Scientist: How does a small protein grip a surface that combines an exposed tryptophan, several glutamates, an arginine and a polar loop? That is the problem posed by this site on Group-specific protein.

The target sequence is MIKKHEIYKKDNWNMMTIEVQGKYIVLREISDQWGEETHTFLSRPALMHWANNRFPKVEFQNNEEEWHQLMAAFKEV

The starting 89-residue minibinder is NNARRGRGLTPRQRRRARARKRELRNLFERAERRFGNLPFFPRRDVRELVEEALELVEELIEDESYSEKWVRVFRKKRQKLREMLAALQ

Co-folded model of the target and the binder:
């Protein structure tokens, strides 16, 4: 069974999911404003590096809980 | 030539165009997040980020690698960035 990790889901047209497909970690980001993009990583450290660049901790100073929830979701992959 | 916008791209050109669009999205969302959380961020820092995003979006609007549909999206983002900048002046 392939587990689908939901990083965030605002609605069916704005969401981010990750699936592990063999040795690849496949991230899909769906946006009604920006379209769909797929990113492939060969390791969890590469995924975490990408995640920290995409969601910089400093930008969540007034909502640190949101940042921690995002990072926890990435770490569960 | 306008009918050819976003068409006939090599795989390398297509990857570059997507990467630059992703960069714009990242800058734009960071700008929106910081702007929406003033005064937790110094206004000068937010203005500089908005200006960086504006510089990139202007480049993408003029880049023939993007379809007319995407250029319309970029123009809407440019307008929103201009509104943020005006509020930060």
């Amino acid at each position: 069974m392939i587990k689908k990790h939901e990083i965030y889901k605002k609605d069916n047209w704005n969401m981010m999911t990750i699936e592990v497909q063999g040795k690849y970690i496949v991230l899909r980001e769906i946006s009604d404003q920006w379209g769909e993009e797929t990113h492939t990583f060969l390791s969890r450290p590469a995924l975490m590096h990408w995640a920290n660049n995409r969601f910089p901790k400093v930008e969540f100073q007034n909502n640190e809980e949101e940042w921690h929830q995002l990072m926890a979701a990435f770490k569960e992959v | 030539n306008n009918a050819r916008r976003g068409r006939g791209l090599t795989p390398r050109q297509r990857r570059r165009a997507r990467a630059r669009k992703r960069e714009l999205r990242n800058l734009f969302e960071r700008a929106e997040r910081r702007f929406g959380n003033l005064p937790f961020f110094p206004r000068r820092d937010v203005r500089e980020l908005v200006e960086e995003a504006l510089e990139l979006v202007e480049e993408l609007i003029e880049d023939e690698s993007y379809s007319e549909k995407w250029v319309r999206v970029f123009r809407k983002k440019r307008q929103k960035l201009r509104e943020m900048l005006a509020a930060l002046q």

Colleague: The ring offers a nonpolar face, while the charged and polar groups need partners if they give up water. None of these binders has been made or assayed, so structures and outcomes alike are computed. Each design is compared with its parent, the best so far. Residues are the binder's unless assigned to the target.

Scientist: Glu29, in helix 1, forms a salt bridge with target Arg54. Lys77, in helix 3, hydrogen-bonds to target Gln33 and lies against target Trp34. What do Glu29Val and Lys77Asn do?

Colleague: Predicted affinity falls. The complex has no reliable arrangement, so lost polar contacts are only a possible cause.

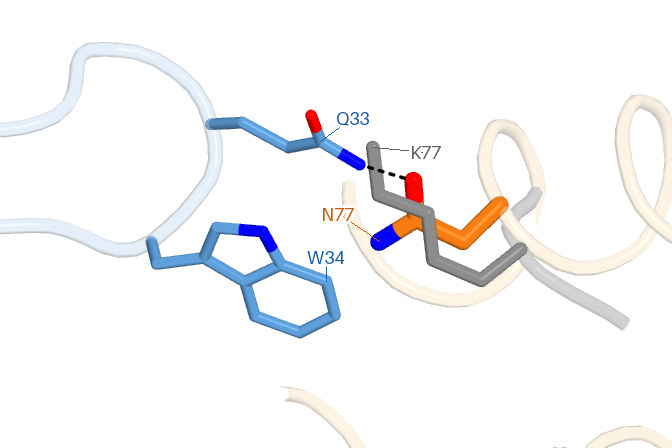
Lys77Asn beside target Gln33 and Trp34, with the old side chain gray, the new one orange and target residues blue. In every panel, a dashed line is a polar contact in that particular model; only those that persist from model to model count as bonds in the text.

Scientist: What about Phe28Asp with Phe41Asn? Phe28 touches target Trp34, and Phe41, in a loop, meets target Val58 and Glu59.

Colleague: The calculation strongly disfavors them and cannot place the binder with confidence. Polar groups may be costly where those rings sat.

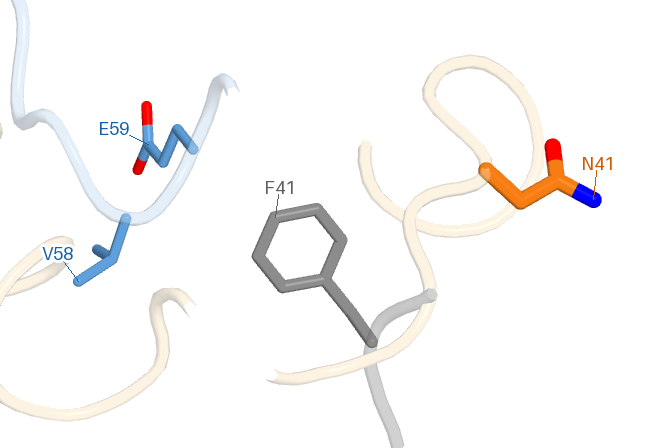
Phe41Asn near target Val58 and Glu59, with the variant overlaid on the parent's pose.

Scientist: And Phe28Val with Phe41Gly, replacing the same rings?

Colleague: Predicted binding is essentially unchanged, and the parent stays. Val28 still touches target Trp34, Gly41 has no steady partner, and Asn37 gains a hydrogen bond to the target's Glu59 backbone. Neither ring seems indispensable, so the previous loss may reflect the polarity introduced.

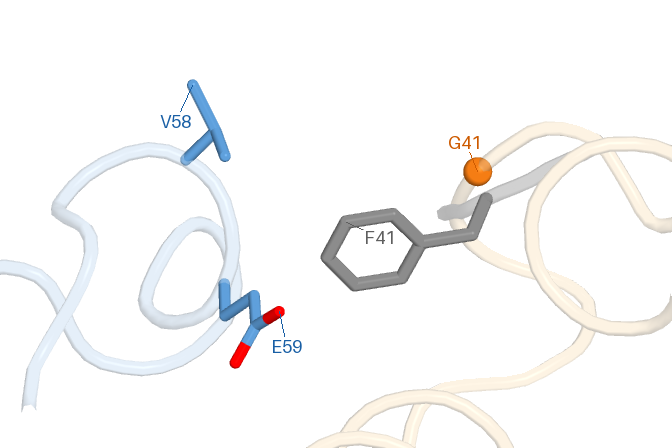
Phe41Gly beside target Val58 and Glu59.

Scientist: In helix 1, Lys21 rests against target Trp34 and Asn37 hydrogen-bonds to target Asn62. How do Lys21Asn and Asn37Trp fare?

Colleague: They are predicted to be deleterious. The geometry is uncertain, but shortening one side chain or putting bulk in place of the other's amide could be responsible.

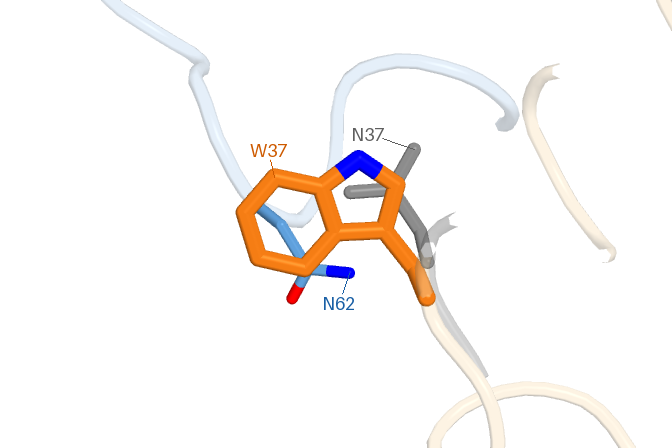
Asn37Trp beside target Asn62.

Scientist: Arg25, also in helix 1, touches target Trp34 and pairs with target Glu29, although the positive target Arg54 is close. Suppose Arg25Met accompanies Lys21Arg?

Colleague: Predicted affinity falls sharply, with no dependable binding mode. Methionine cannot form the salt bridge, a plausible cost, though the substitutions aren't separated.

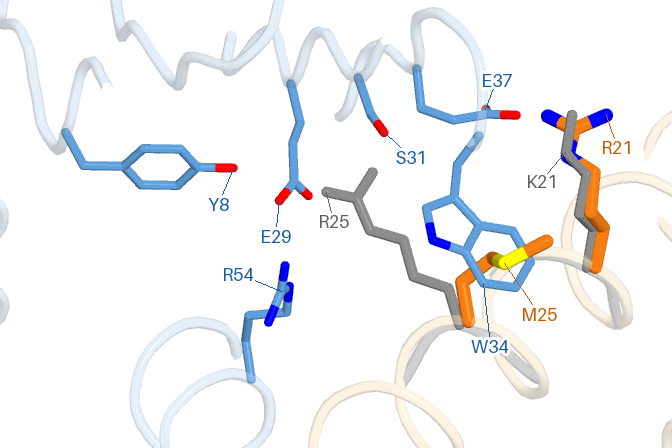
Arg25Met and Lys21Arg, overlaid on the parent's pose, near target Glu29, Trp34, Glu37 and Arg54.

Scientist: And Lys21Tyr with Arg25Glu, at those same positions?

Colleague: Predicted binding is greatly reduced, and placement is again uncertain. Glu25 might suit target Arg54, but it would probably repel target Glu29.

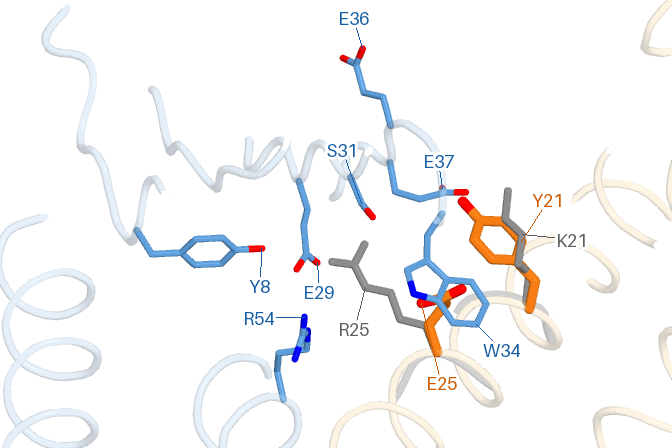
Arg25Glu and Lys21Tyr, overlaid on the parent's pose, near target Glu29, Trp34, Glu37 and Arg54.

Scientist: Leu24, in helix 1, contacts target Trp34. What happens with Leu24Phe plus Glu29Arg, which reverses the charge facing target Arg54?

Colleague: The pair is predicted to be neutral and isn't kept. Phe24 maintains the tryptophan contact. Arg29 lies against target Arg54 but pairs with target Glu29, while Arg25 gains a salt bridge to target Glu37. New attractions may offset the repulsion.

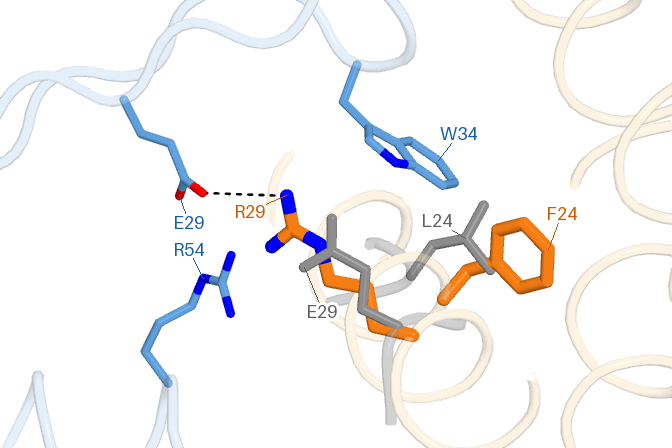
Glu29Arg and Leu24Phe beside target Glu29, Trp34 and Arg54.

Scientist: Asn26, in helix 1, only grazes target Arg54, and loop residue Ser67 has no lasting target contact. What about Asn26Gln and Ser67Glu?

Colleague: Predicted affinity rises greatly, and this becomes the parent. Neither new residue steadily touches the target. Elsewhere, Lys21 and Asn37 gain hydrogen bonds to the target backbone at Trp34 and Glu59, respectively. The Gly36 backbone bonds to target Asn62, while Asn37 loses a bond there and Arg30 loses its packing against target Glu59. The effect may be indirect, as the substituted residues' contacts don't explain it.

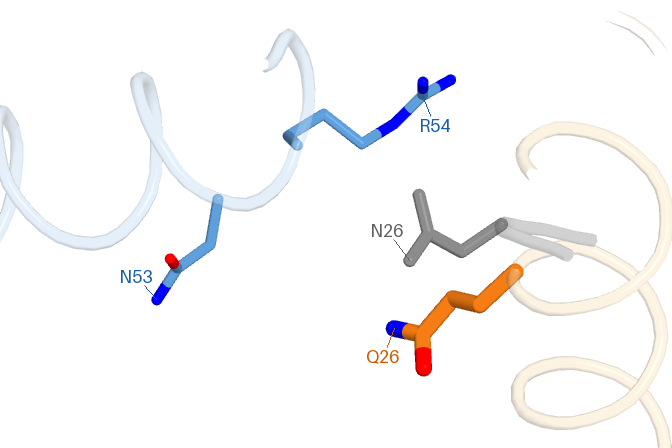
Asn26Gln beside target Asn53 and Arg54.

Scientist: In this parent, Arg33 of helix 1 hydrogen-bonds to the target's Arg54 backbone, pairs with target Glu59 and touches target Phe60. Glu29 still pairs with target Arg54. How do Glu29Ile and Arg33Glu compare?

Colleague: They are predicted to be highly deleterious, and no trustworthy arrangement emerges. Neither original salt bridge could survive, and Glu33 may repel target Glu59.

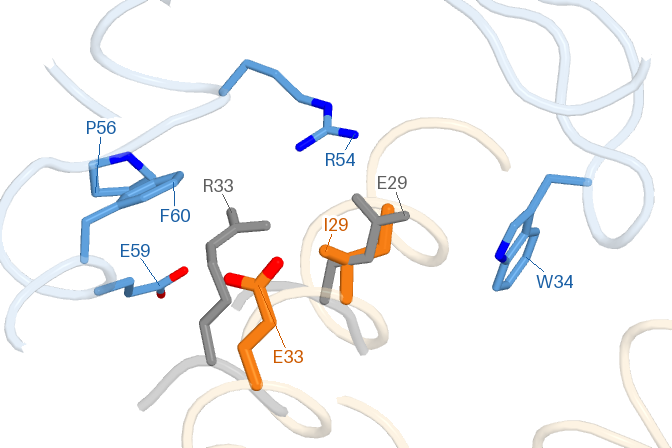
Arg33Glu and Glu29Ile near target Arg54, Pro56, Glu59 and Phe60.

Scientist: Trp70 and Lys77 both meet target Trp34 from helix 3. What follows from Trp70Glu and Lys77Gln?

Colleague: Predicted binding is reduced. Gln77 keeps that contact and hydrogen-bonds to target Gln33, but Glu70 disengages and Lys21 loses its backbone bond. Less nonpolar cover for the target tryptophan is a likely cost.

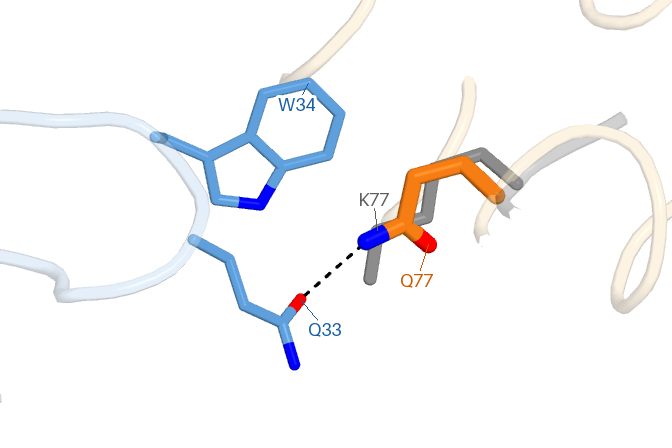
Lys77Gln beside target Gln33 and Trp34.

Scientist: Arg34, in helix 1, forms a salt bridge with target Glu59, as Glu29 does with target Arg54. What about Glu29Gly with Arg34Phe?

Colleague: Predicted affinity falls steeply. Gly29 has no steady contact, Phe34 touches target Glu59 without balancing its charge, and Arg33, Gly36 and Asn37 lose hydrogen bonds involving backbone. Lost charge pairing and a helix loosened by glycine could both contribute.

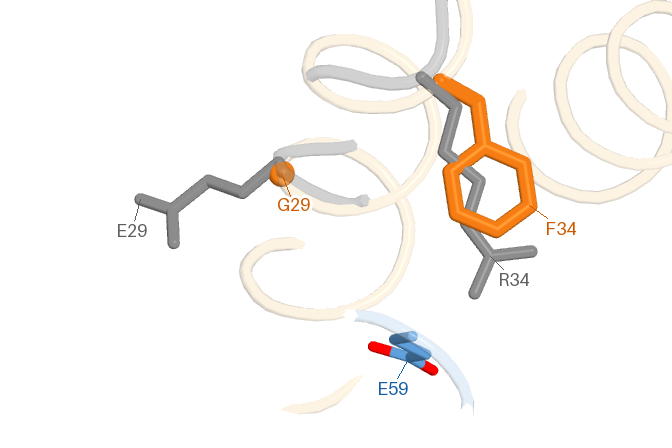
Arg34Phe and Glu29Gly near target Glu59, with the parent overlaid on the new pose.

Scientist: Lys21 and Trp70 both touch target Trp34, and the lysine bonds to its backbone. How do Lys21His and Trp70Tyr do?

Colleague: The calculation disfavors them. His21 keeps the contact without the hydrogen bond, and Tyr70 makes no steady contact. Either loss could matter, and a ring at 70 apparently doesn't guarantee packing.

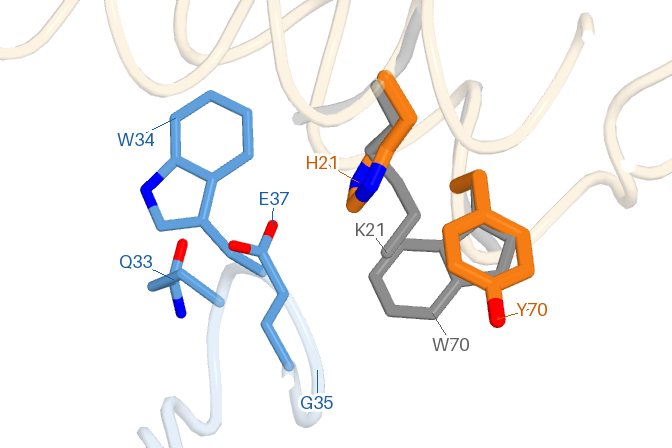
Lys21His and Trp70Tyr near target Gln33, Trp34, Gly35 and Glu37.

Scientist: Consider Arg25Lys with Val73His. Arg25 spans target Glu29 and Trp34, while Val73, in helix 3, just brushes target Gln33.

Colleague: Predicted binding is much reduced. Yet Lys25 pairs with target Glu29 and Glu37 and touches target Trp34, while His73 remains marginal. The binder's Glu29 now approaches the target's Glu29, which may add repulsion. Arginine's flat head may also fit better, but the contacts don't fully explain so large a loss.

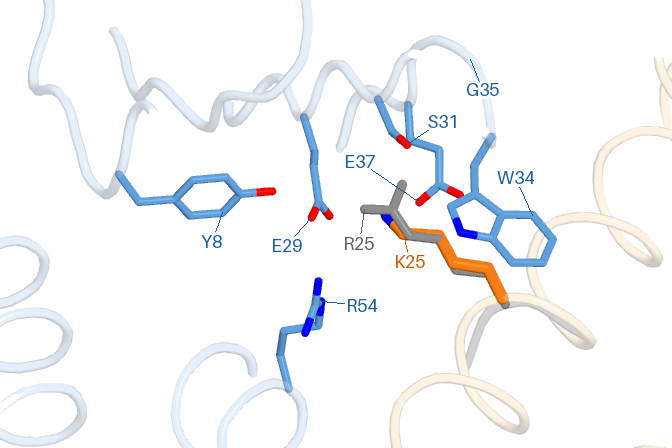
Arg25Lys near target Glu29, Trp34, Glu37 and Arg54.

Scientist: Arg34 lies along target Glu59, and Gly36, late in helix 1, bonds through its backbone to target Asn62. What do Arg34Lys and Gly36Trp give?

Colleague: A fall in predicted affinity. Lys34 keeps the salt bridge but not the packing, Trp36 loses the bond, and Arg33 shifts from the target's Arg54 backbone toward other partners. Either substitution may disturb the fit along this loop.

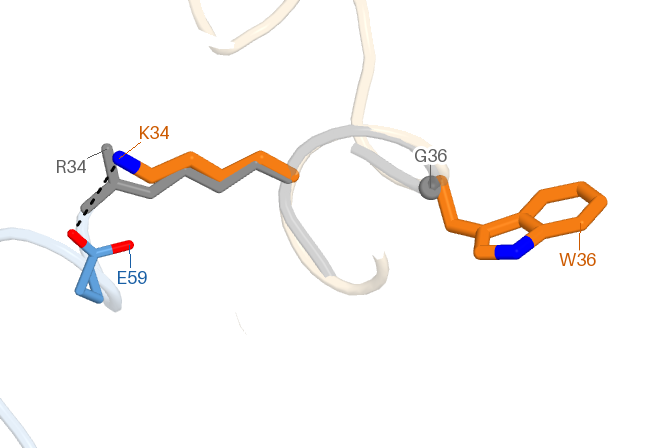
Arg34Lys and Gly36Trp near target Glu59, with the parent overlaid on the new pose.

Scientist: Suppose that glycine changes through Gly36Ser, while Arg33Val replaces the side chain reaching target Arg54, Glu59 and Phe60?

Colleague: That design is predicted to be deleterious. Val33 touches only target Glu59, Ser36 has no steady partner, and Asn37 loses its bonds to the target backbone, though it gains another to target Asn62. Valine probably lacks the reach and charge to hold this region.

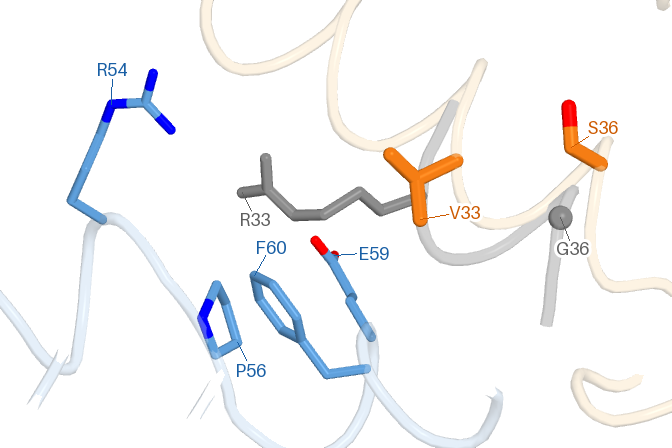
Arg33Val and Gly36Ser near target Arg54, Pro56, Glu59 and Phe60.

Scientist: What about Arg25Met with Trp70Glu? Both old residues contact target Trp34, and the arginine pairs with target Glu29.

Colleague: They are heavily disfavored by the calculation, which yields no reliable complex. Losing a salt bridge while uncovering the target tryptophan would fit earlier designs carrying these substitutions.

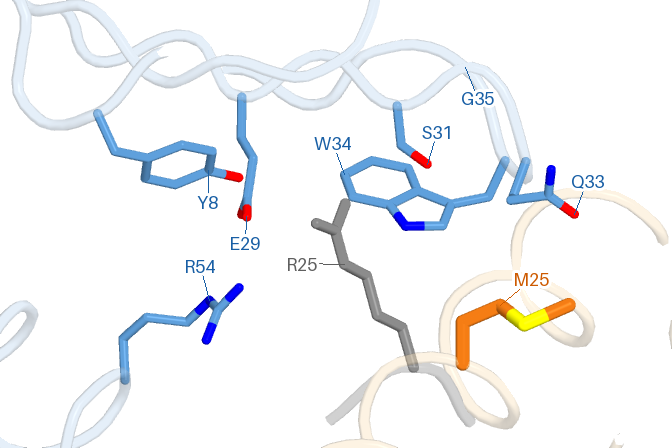
Arg25Met near target Tyr8, Glu29, Trp34 and Arg54.

Scientist: And Phe28Ala with Phe74Gly? Phe28 sits against target Trp34, which Phe74, in helix 3, scarcely reaches.

Colleague: Predicted affinity falls a long way, and the contacts are uncertain. Removing both rings and placing glycine in a helix may weaken the binder's own fold.

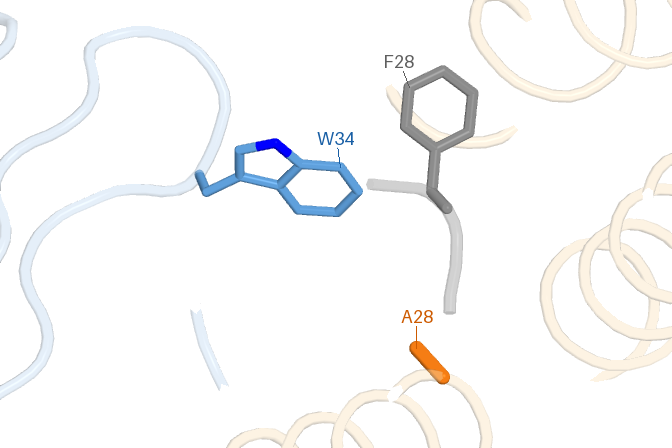
Phe28Ala near target Trp34, with the variant overlaid on the parent's pose.

Scientist: How about Phe28Met, at that same tryptophan contact, with Arg33Val, where arginine meets target Arg54, Glu59 and Phe60?

Colleague: Predicted binding is severely reduced. Met28 still touches target Trp34, but Val33 retains only its contact with target Glu59, and Gly36 and Asn37 lose bonds to the target's Glu59 to Asn62 stretch. This resembles the other Arg33Val design, although methionine may add to the cost.

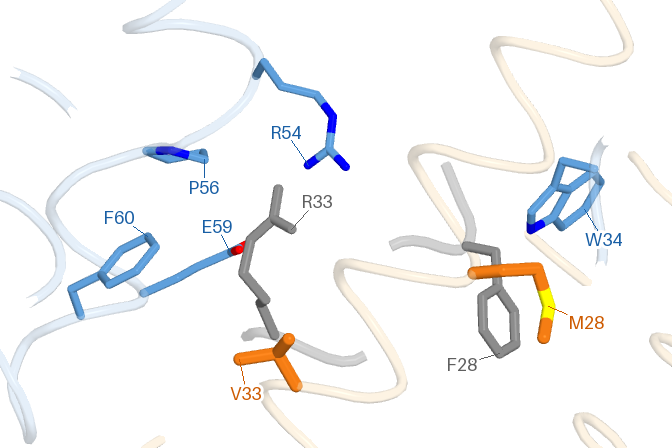
Arg33Val and Phe28Met near target Trp34, Arg54, Glu59 and Phe60.

Scientist: With the Gly36 backbone bonded to target Asn62 and Trp70 against target Trp34, what do Gly36Ala and Trp70Phe do?

Colleague: They are predicted to be beneficial, and both are kept. Each preserves its contact. Phe74 now meets target Trp34 as Phe28 withdraws, and Val73 settles against target Gln33. Alanine may steady the helix, and the smaller ring may let helix 3 fit closer, but neither can be credited alone.

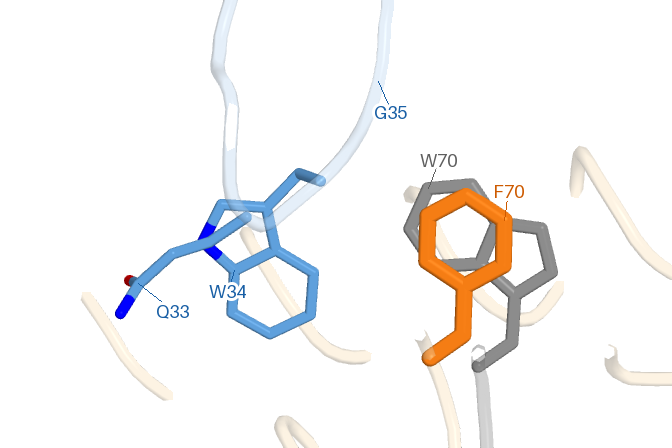
Trp70Phe beside target Gln33, Trp34 and Gly35.

Scientist: Which design is best overall?

Colleague: That one, carrying Asn26Gln, Gly36Ala, Ser67Glu and Trp70Phe. Its predicted binding is greatly improved over the start, and its interface is modelled with confidence.

Its sequence is NNARRGRGLTPRQRRRARARKRELRQLFERAERRFANLPFFPRRDVRELVEEALELVEELIEDESYEEKFVRVFRKKRQKLREMLAALQ

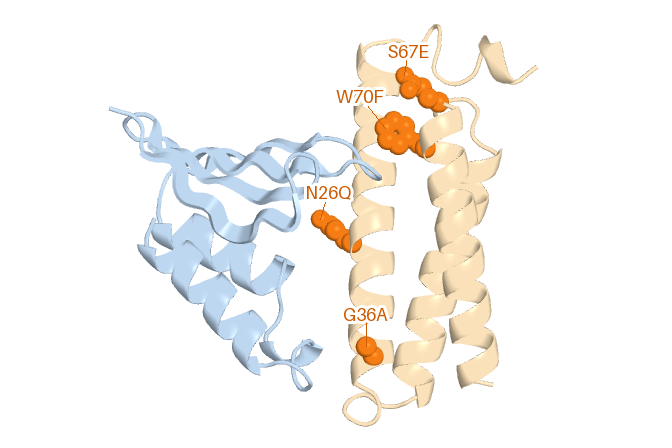
The final complex, with the target pale blue, the binder pale orange and side chains that differ from the start as orange spheres.

Scientist: So what does this target want from a binder?

Colleague: The predictions favor nonpolar cover around target Trp34, supplied by Leu24, Phe70, Phe74 and the long side chains of Lys21, Arg25 and Lys77. They favor arginines facing the target's acids, with Arg25 at target Glu29, and Arg33 and Arg34 at target Glu59. Small Ala36 and the Asn37 amide suit the hydrogen bonding along target Glu59 to Asn62. Gln26 and Glu67 are favored together despite lacking steady contacts.

Positions 24, 28, 29 and 41 show some latitude. Because substitutions come in pairs, single-position lessons remain inferences. Still, the predictions argue against replacing those arginines, even with lysine, putting glutamate or tyrosine at 70, adding a bulky ring at 36 or 37, or stripping the rings from 28 and 74 together.